The target is the Veg protein of Bacillota.

Target sequence: MREIGQSIVEAKARVQKIVGIPVLVKINGGRGKSSLYHGKVTALFPSIFTVELEGGEKRTFSYSDVHTKNVLFLKSKDSD

Starting nanobody, numbered sequentially along the chain: QVQLVESGGGLVQAGGSLRLSCAASGRTISRYNMGWFRQAPGKEREFVAAIFRIGGSTYYADSVKGRFTISRDNAKNTVYLQMNSLKPEDTAVYYCAAFRGGILLGNNDNAAYWGQGTQVTVSS

The two are predicted to dock like this:
Amino acid sequence: MREIGQSIVEAKARVQKIVGIPVLVKINGGRGKSSLYHGKVTALFPSIFTVELEGGEKRTFSYSDVHTKNVLFLKSKDSD
Amino acid sequence: QVQLVESGGGLVQAGGSLRLSCAASGRTISRYNMGWFRQAPGKEREFVAAIFRIGGSTYYADSVKGRFTISRDNAKNTVYLQMNSLKPEDTAVYYCAAFRGGILLGNNDNAAYWGQGTQVTVSS
Repeated sequence: MREIGQSIVEAKARVQKIVGIPVLVKINGGRGKSSLYHGKVTALFPSIFTVELEGGEKRTFSYSDVHTKNVLFLKSKDSD
Repeated sequence: QVQLVESGGGLVQAGGSLRLSCAASGRTISRYNMGWFRQAPGKEREFVAAIFRIGGSTYYADSVKGRFTISRDNAKNTVYLQMNSLKPEDTAVYYCAAFRGGILLGNNDNAAYWGQGTQVTVSS
């Protein structure tokens, strides 16, 4: 049984739960090139979503990026 | 223009505790994301802990989770690193840094300001 589709559904559900909620966003660039931002998810589309980072920069990620942990969402203090 | 000065380093036995302070002057630290980094002899500088200005969210390197706590006192314009259960591998020069935005964990060049560092030595 393939679990890829189930894992993407789970990733999408996690992203949907945090839309508009301030979170820490960890972006893994490989070879230790990780970065950490305060931001929020601002738009959802079928395969991708957008994140607005502090300072106004917008980034686009796929739900596959969440599944593979290339982007992680971490608890923000004010969102408990 | 911000100046950062670390203090509180020293020699401590394994299992012990130290509290580092990073006092800022010039501008209030409330405008910056703050971090602690460390560098052991012969190694690259590595990320230790961060505290974000918005929401006060914290993030820790895996090697220090559960042992170290970063905190901020904006009224004193100071960031702290409480270090508990210290191990010999925690021996390093510890640096405080201020960031205008995101924090590069593997590349320290995006800090707006760095402190001069404070030595922490953990004996076994």

Every structure here, and every gain, loss or tie, is computed rather than measured.

## Step 1: Positions 104, 105 and 108

Could L104A/L105I/N108D cost the binder some of its grip? No, the predicted grip tightens greatly, and this design becomes the incumbent.

In CDR3, Ile105 keeps leucine's contacts with target Ser34 and Leu36 and adds Lys26. Asp108 settles against target Lys33, a plausible charge match, while position 104 stays peripheral. Binder Gly106 and Asn107 gain hydrogen bonds to the target backbone at Ser34, Arg31 and Gly32. This extended pairing may explain the gain, though no single substitution can be credited.

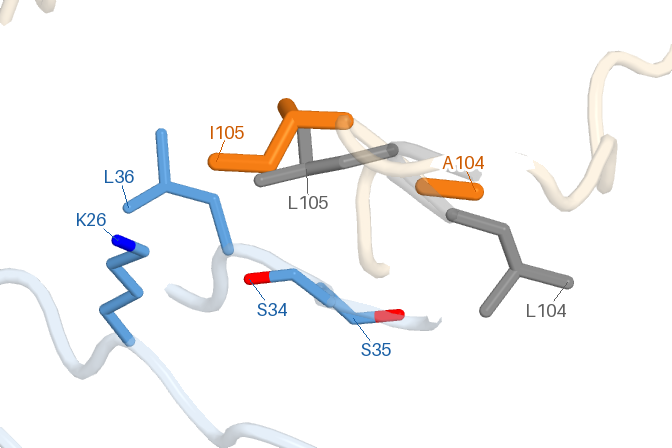
L105I and L104A near target Lys26, Ser34 and Leu36, with old side chains gray, new ones orange and target residues blue. In every panel, a dashed line is a polar contact in that particular model; only those that persist from model to model count as bonds in the text.

## Step 2: Positions 102, 103 and 106

Were the binder to carry G102A/I103V/G106L, how would it fare? Likely far worse than the incumbent, with no reliable placement on the target.

Binder Ile103 and Gly106 normally bond backbone to backbone with target Leu36 and Ser34, while Gly102 only grazes the surface. Leucine may be unable to adopt glycine's conformation at 106, but the effects cannot be separated.

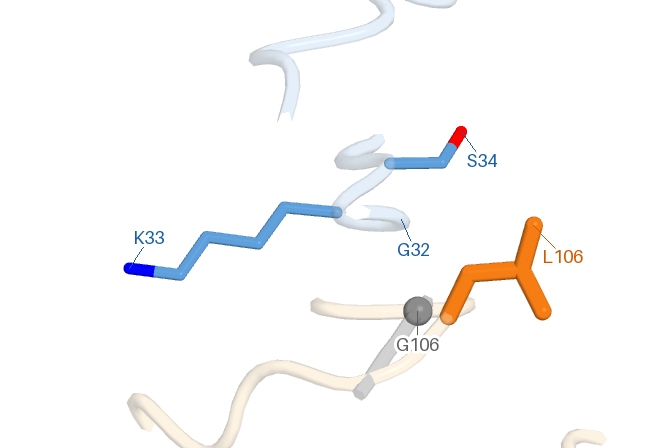
G106L beside target Gly32, Lys33 and Ser34.

## Step 3: Position 101

True or false: G101I weakens binding. True, predicted binding becomes much weaker.

Binder Gly101 has no steady partner, and the variant yields no trustworthy complex, so contacts do not explain the loss.

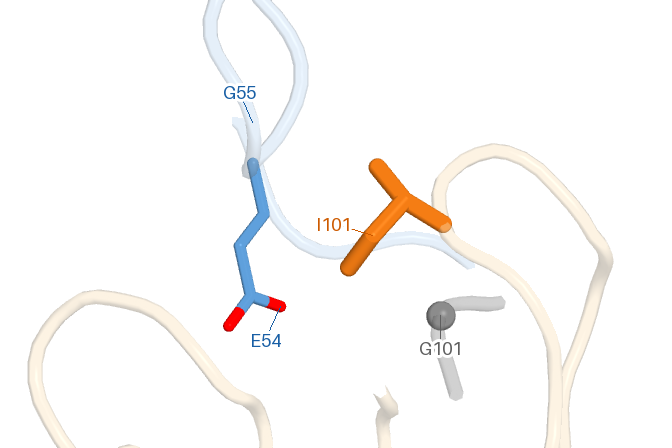
G101I near target Glu54 and Gly55.

## Step 4: Position 107

Does N107Y reduce the binder's affinity? Yes, predicted affinity falls sharply.

Binder Asn107 hydrogen-bonds to the backbone of target Arg31 and Gly32. Tyrosine still rests against Gly32 but makes neither bond, and binder Phe52 loses contact with target His38. A compact amide probably fits this target loop better than a bulky ring.

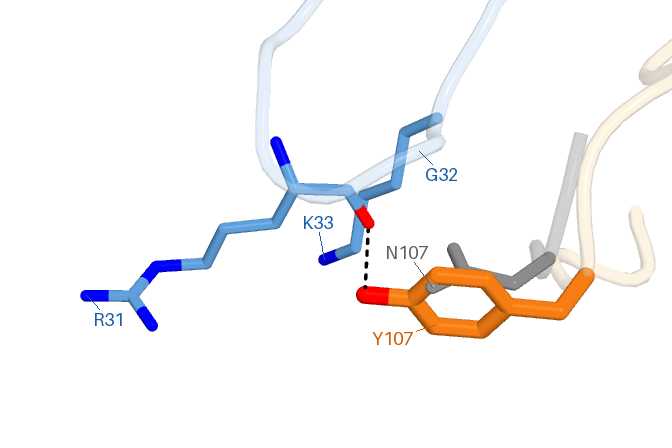
N107Y beside target Arg31, Gly32 and Lys33.

## Step 5: Position 59

Could Y59K loosen the binder's hold? Yes, the modelled hold loosens greatly, and the binding position becomes uncertain.

Tyr59 in CDR2 lies against target Leu36 and Leu74. A flexible, charged lysine is presumably a poor replacement for an aromatic ring on this hydrophobic patch.

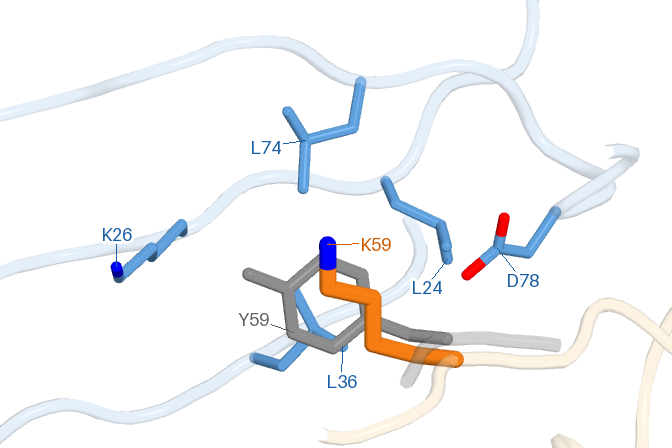
Y59K among target Leu24, Lys26, Leu36 and Leu74.

## Step 6: Positions 54, 104 and 105

How would the binder fare with I54L/A104L/I105L? It is predicted to do worse than the incumbent.

Binder Leu54 gains a backbone hydrogen bond to target His38, Asp108 forms a salt bridge with target Lys33, and Leu104 remains marginal. However, Leu105 gives up target Lys26, and binder Gly106 and Asn107 lose their bonds to the target backbone. Those losses appear to outweigh the gains.

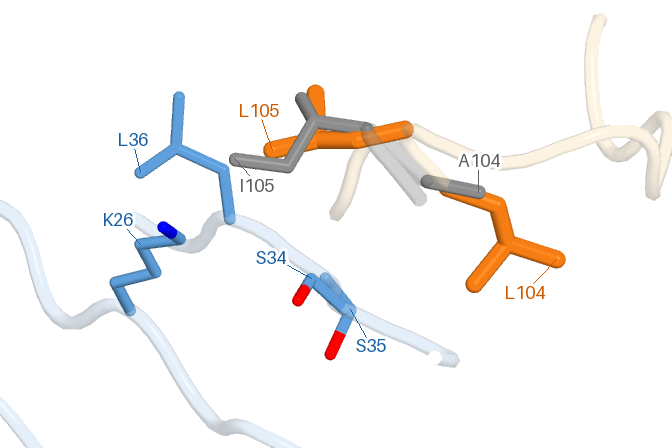
I105L and A104L near target Lys26, Ser34, Ser35 and Leu36.

## Step 7: Positions 54, 105 and 109

True or false: I54L/I105L/D109E makes a weaker binder. True, it is computed to be far weaker.

Binder Leu54 keeps target His38 but loses Glu54, and position 109 still has no steady partner. Leu105 retains target Lys26 this time, yet the bonds from binder Gly106 and Asn107 vanish again. Beta-branched Ile105 may help shape that stretch, although both steps also share I54L.

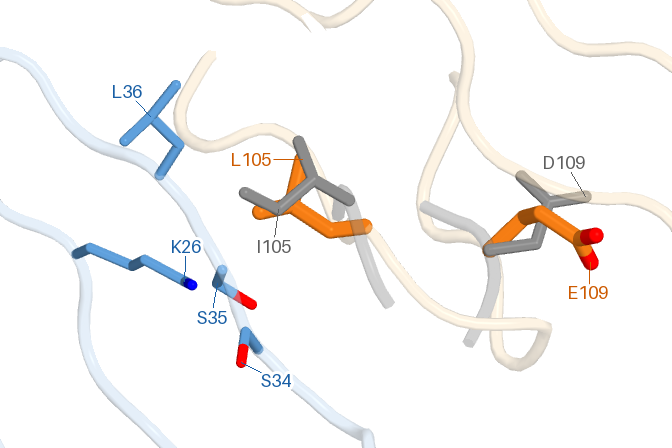
I105L and D109E with target Lys26, Ser34 and Leu36.

## Step 8: Position 55

Does G55L lower affinity? No, it raises predicted affinity and is carried into the new incumbent.

Binder Gly55 only brushes target Lys77 and Asp80, whereas leucine nestles against Pro22 and His38. Binder Ser57 also gains a hydrogen bond to that histidine. The added side chain probably helps by covering ring surfaces that glycine cannot reach.

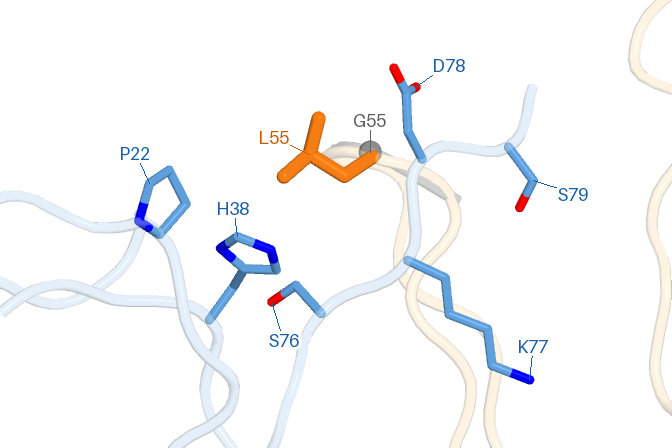
G55L near target Pro22, His38 and Lys77.

## Step 9: Position 101 revisited

With Leu55 in place, could G101I cost the binder some grip? Yes, the expected grip is far looser.

Binder Gly101 now skims target Glu54, but the variant cannot be placed with confidence, leaving the cause unclear.

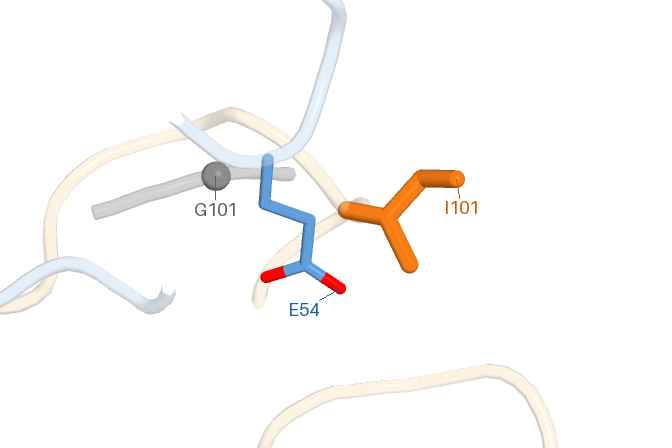
G101I beside target Glu54.

## Step 10: Position 31

Were the binder to carry R31T, how would it compare? Likely on par with the incumbent, which stays.

Neither arginine nor threonine at this CDR1 position makes lasting contact with the target, which probably explains the tie.

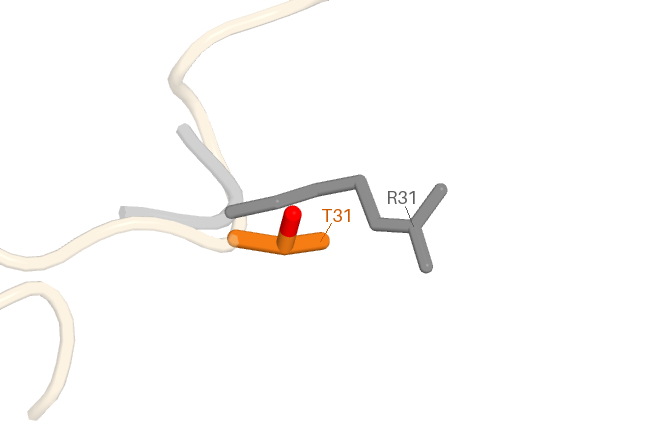
R31T on the binder, with no target residue near enough to draw.

## Step 11: Positions 58, 103 and 106

True or false: T58N/I103T/G106Y weakens binding. True, predicted binding drops steeply, and no dependable arrangement emerges.

In the incumbent, Thr58 hardly meets target Leu24, but Ile103 and Gly106 pair with the target strand. As in step 2, both change together, so disturbed pairing is a reasonable guess, with neither singled out.

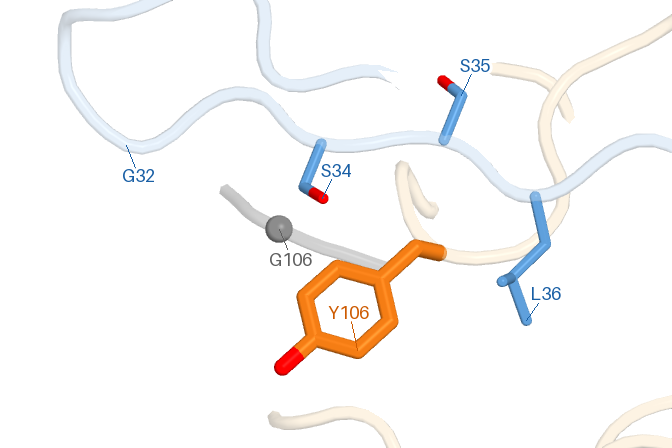
G106Y, laid onto the earlier design's pose, near target Gly32, Ser34 and Leu36.

## Step 12: Positions 50, 56 and 103

Does A50F/G56H/I103Y reduce affinity? Yes, computed affinity falls a long way, with no convincing complex.

Binder Ala50 sits at the fringe of target Leu36, Ile103 bonds to that leucine's backbone, and the Gly56 backbone bonds to target Ser79. Two new aromatic rings might crowd the space around target Leu36.

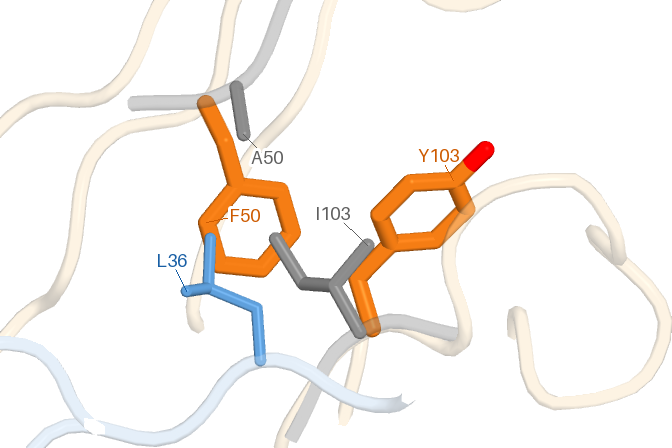
I103Y and A50F around target Leu36.

## Step 13: Positions 54, 55 and 108

Could I54L/L55G/D108S slacken the grip? Yes, the predicted grip is far looser, and the binder finds no clear seat.

The substitutions remove binder Leu55 from target Pro22 and His38, reshape Ile54 beside target His38 and Glu54, and take a negative charge away from target Lys33. Undoing step 8 probably contributes.

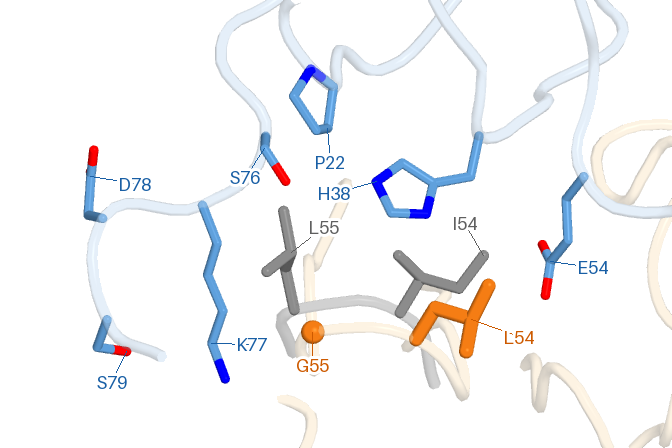
L55G and I54L near target Pro22, His38 and Glu54.

## Step 14: Positions 56, 101 and 102

How would a binder carrying G56D/G101I/G102A fare? Likely better than the incumbent, which it replaces.

Where two glycines made only glancing contact, binder Ile101 now leans on target Glu54 and Ala102 on target Tyr37. Asp56 gives up the bond to target Ser79 and has no steady partner. The added packing may account for the gain. Since G101I alone fares badly twice, its effect evidently depends on one or both companions.

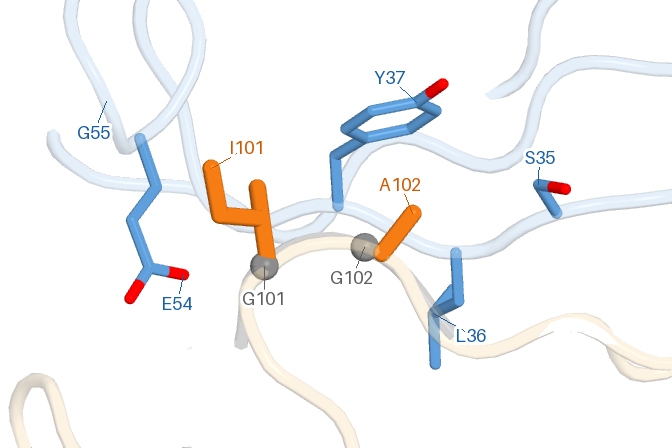
G102A and G101I near target Tyr37 and Glu54.

## Step 15: Positions 50, 57 and 105

True or false: A50I/S57L/I105L makes binding weaker. True, it is modelled as much weaker, with the docking unresolved.

Binder Ser57 touches target Leu24 and Ser76 and hydrogen-bonds to His38, which a leucine side chain cannot do. The variant also adds bulk at 50, near target Leu36, and replaces Ile105 on the target strand. Any of these could contribute.

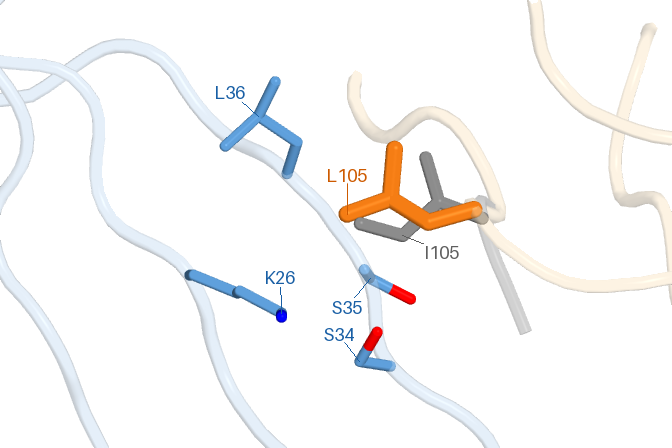
I105L beside target Lys26, Ser34 and Leu36.

## Step 16: Positions 52, 101 and 103

Does F52L/I101Y/I103Y cut affinity? Yes, expected affinity drops greatly, and no credible bound structure results.

Binder Phe52 spans target Leu24, Leu36, Tyr37 and His38, a patch that leucine may be too small to cover. The tyrosines could also disturb the contacts with target Glu54 and the Leu36 backbone.

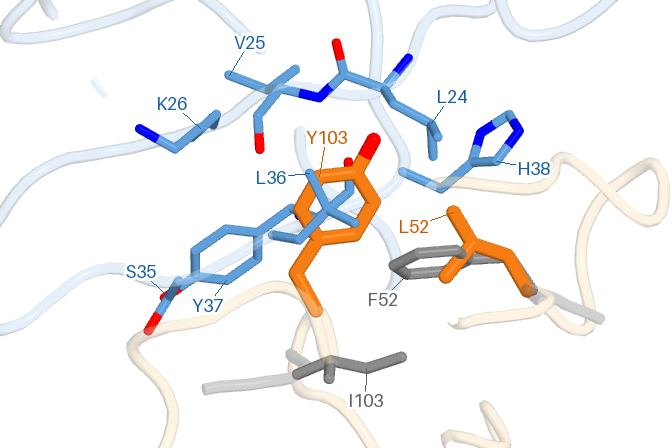
F52L and I103Y, laid onto the earlier design's pose, with target Leu24, Leu36, Tyr37 and His38.

## Step 17: Position 102

Could A102H cost the binder some of its hold? Yes, the predicted hold weakens greatly.

Binder Ala102 sits against target Tyr37, which histidine merely brushes. Binder Ile103 and Ile105 lose their backbone bonds to target Leu36 and Ser34, and Ile105 leaves target Lys26. New contacts from binder Tyr59, Ile101 and Ala104 to target Lys26, Gly55 and Ser35, respectively, do not compensate. The larger ring seems to push CDR3 out of alignment.

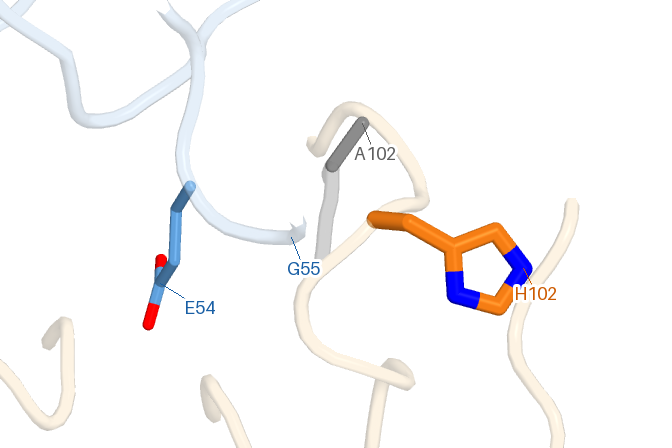
A102H near target Glu54 and Gly55, with the old binder laid onto the new pose.

## What does this target want from a binder?

The best design comes from step 14. It carries G55L/G56D/G101I/G102A/L104A/L105I/N108D, has a confidently modelled interface and is predicted to bind far better than the start.

Its sequence: QVQLVESGGGLVQAGGSLRLSCAASGRTISRYNMGWFRQAPGKEREFVAAIFRILDSTYYADSVKGRFTISRDNAKNTVYLQMNSLKPEDTAVYYCAAFRIAIAIGNDDNAAYWGQGTQVTVSS

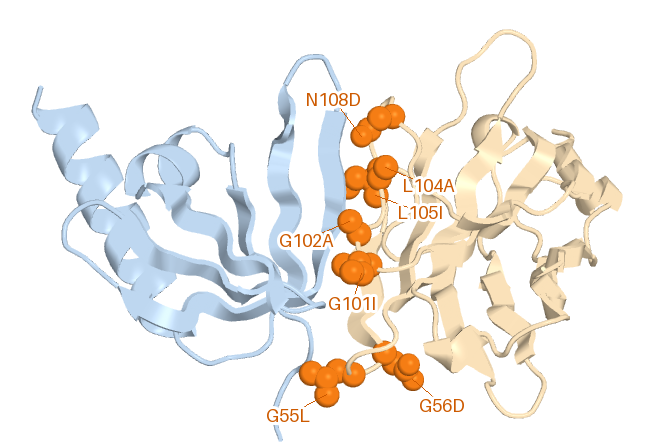
The final complex, with the target pale blue, the binder pale orange and side chains that differ from the start as orange spheres.

The predictions favor a CDR3 that follows the target's backbone: Ile103 bonds to target Leu36, Ile105 and Gly106 to target Ser34, and Asn107 to target Arg31 and Gly32. A compact polar residue appears to suit 107, and a small one 102. Isoleucine at 101 is favored only in the company of Ala102 and Asp56.

In CDR2, they favor aromatic Phe52 and Tyr59 over the target's leucines, aliphatic Ile54 and Leu55 by target His38 and Pro22, and small, polar Ser57 bonding to that histidine. Binder Asn33 and Arg53 engage target Glu54 through a hydrogen bond and a salt bridge, though neither is varied.

The predictions disfavor lysine at 59, histidine at 102 and tyrosine at 107. Combinations that replace Ile103 or Gly106, or restore Leu105, also fare poorly, although the blame there cannot be isolated. Above all, new contacts do not appear to repay the loss of hydrogen bonds to the target's backbone.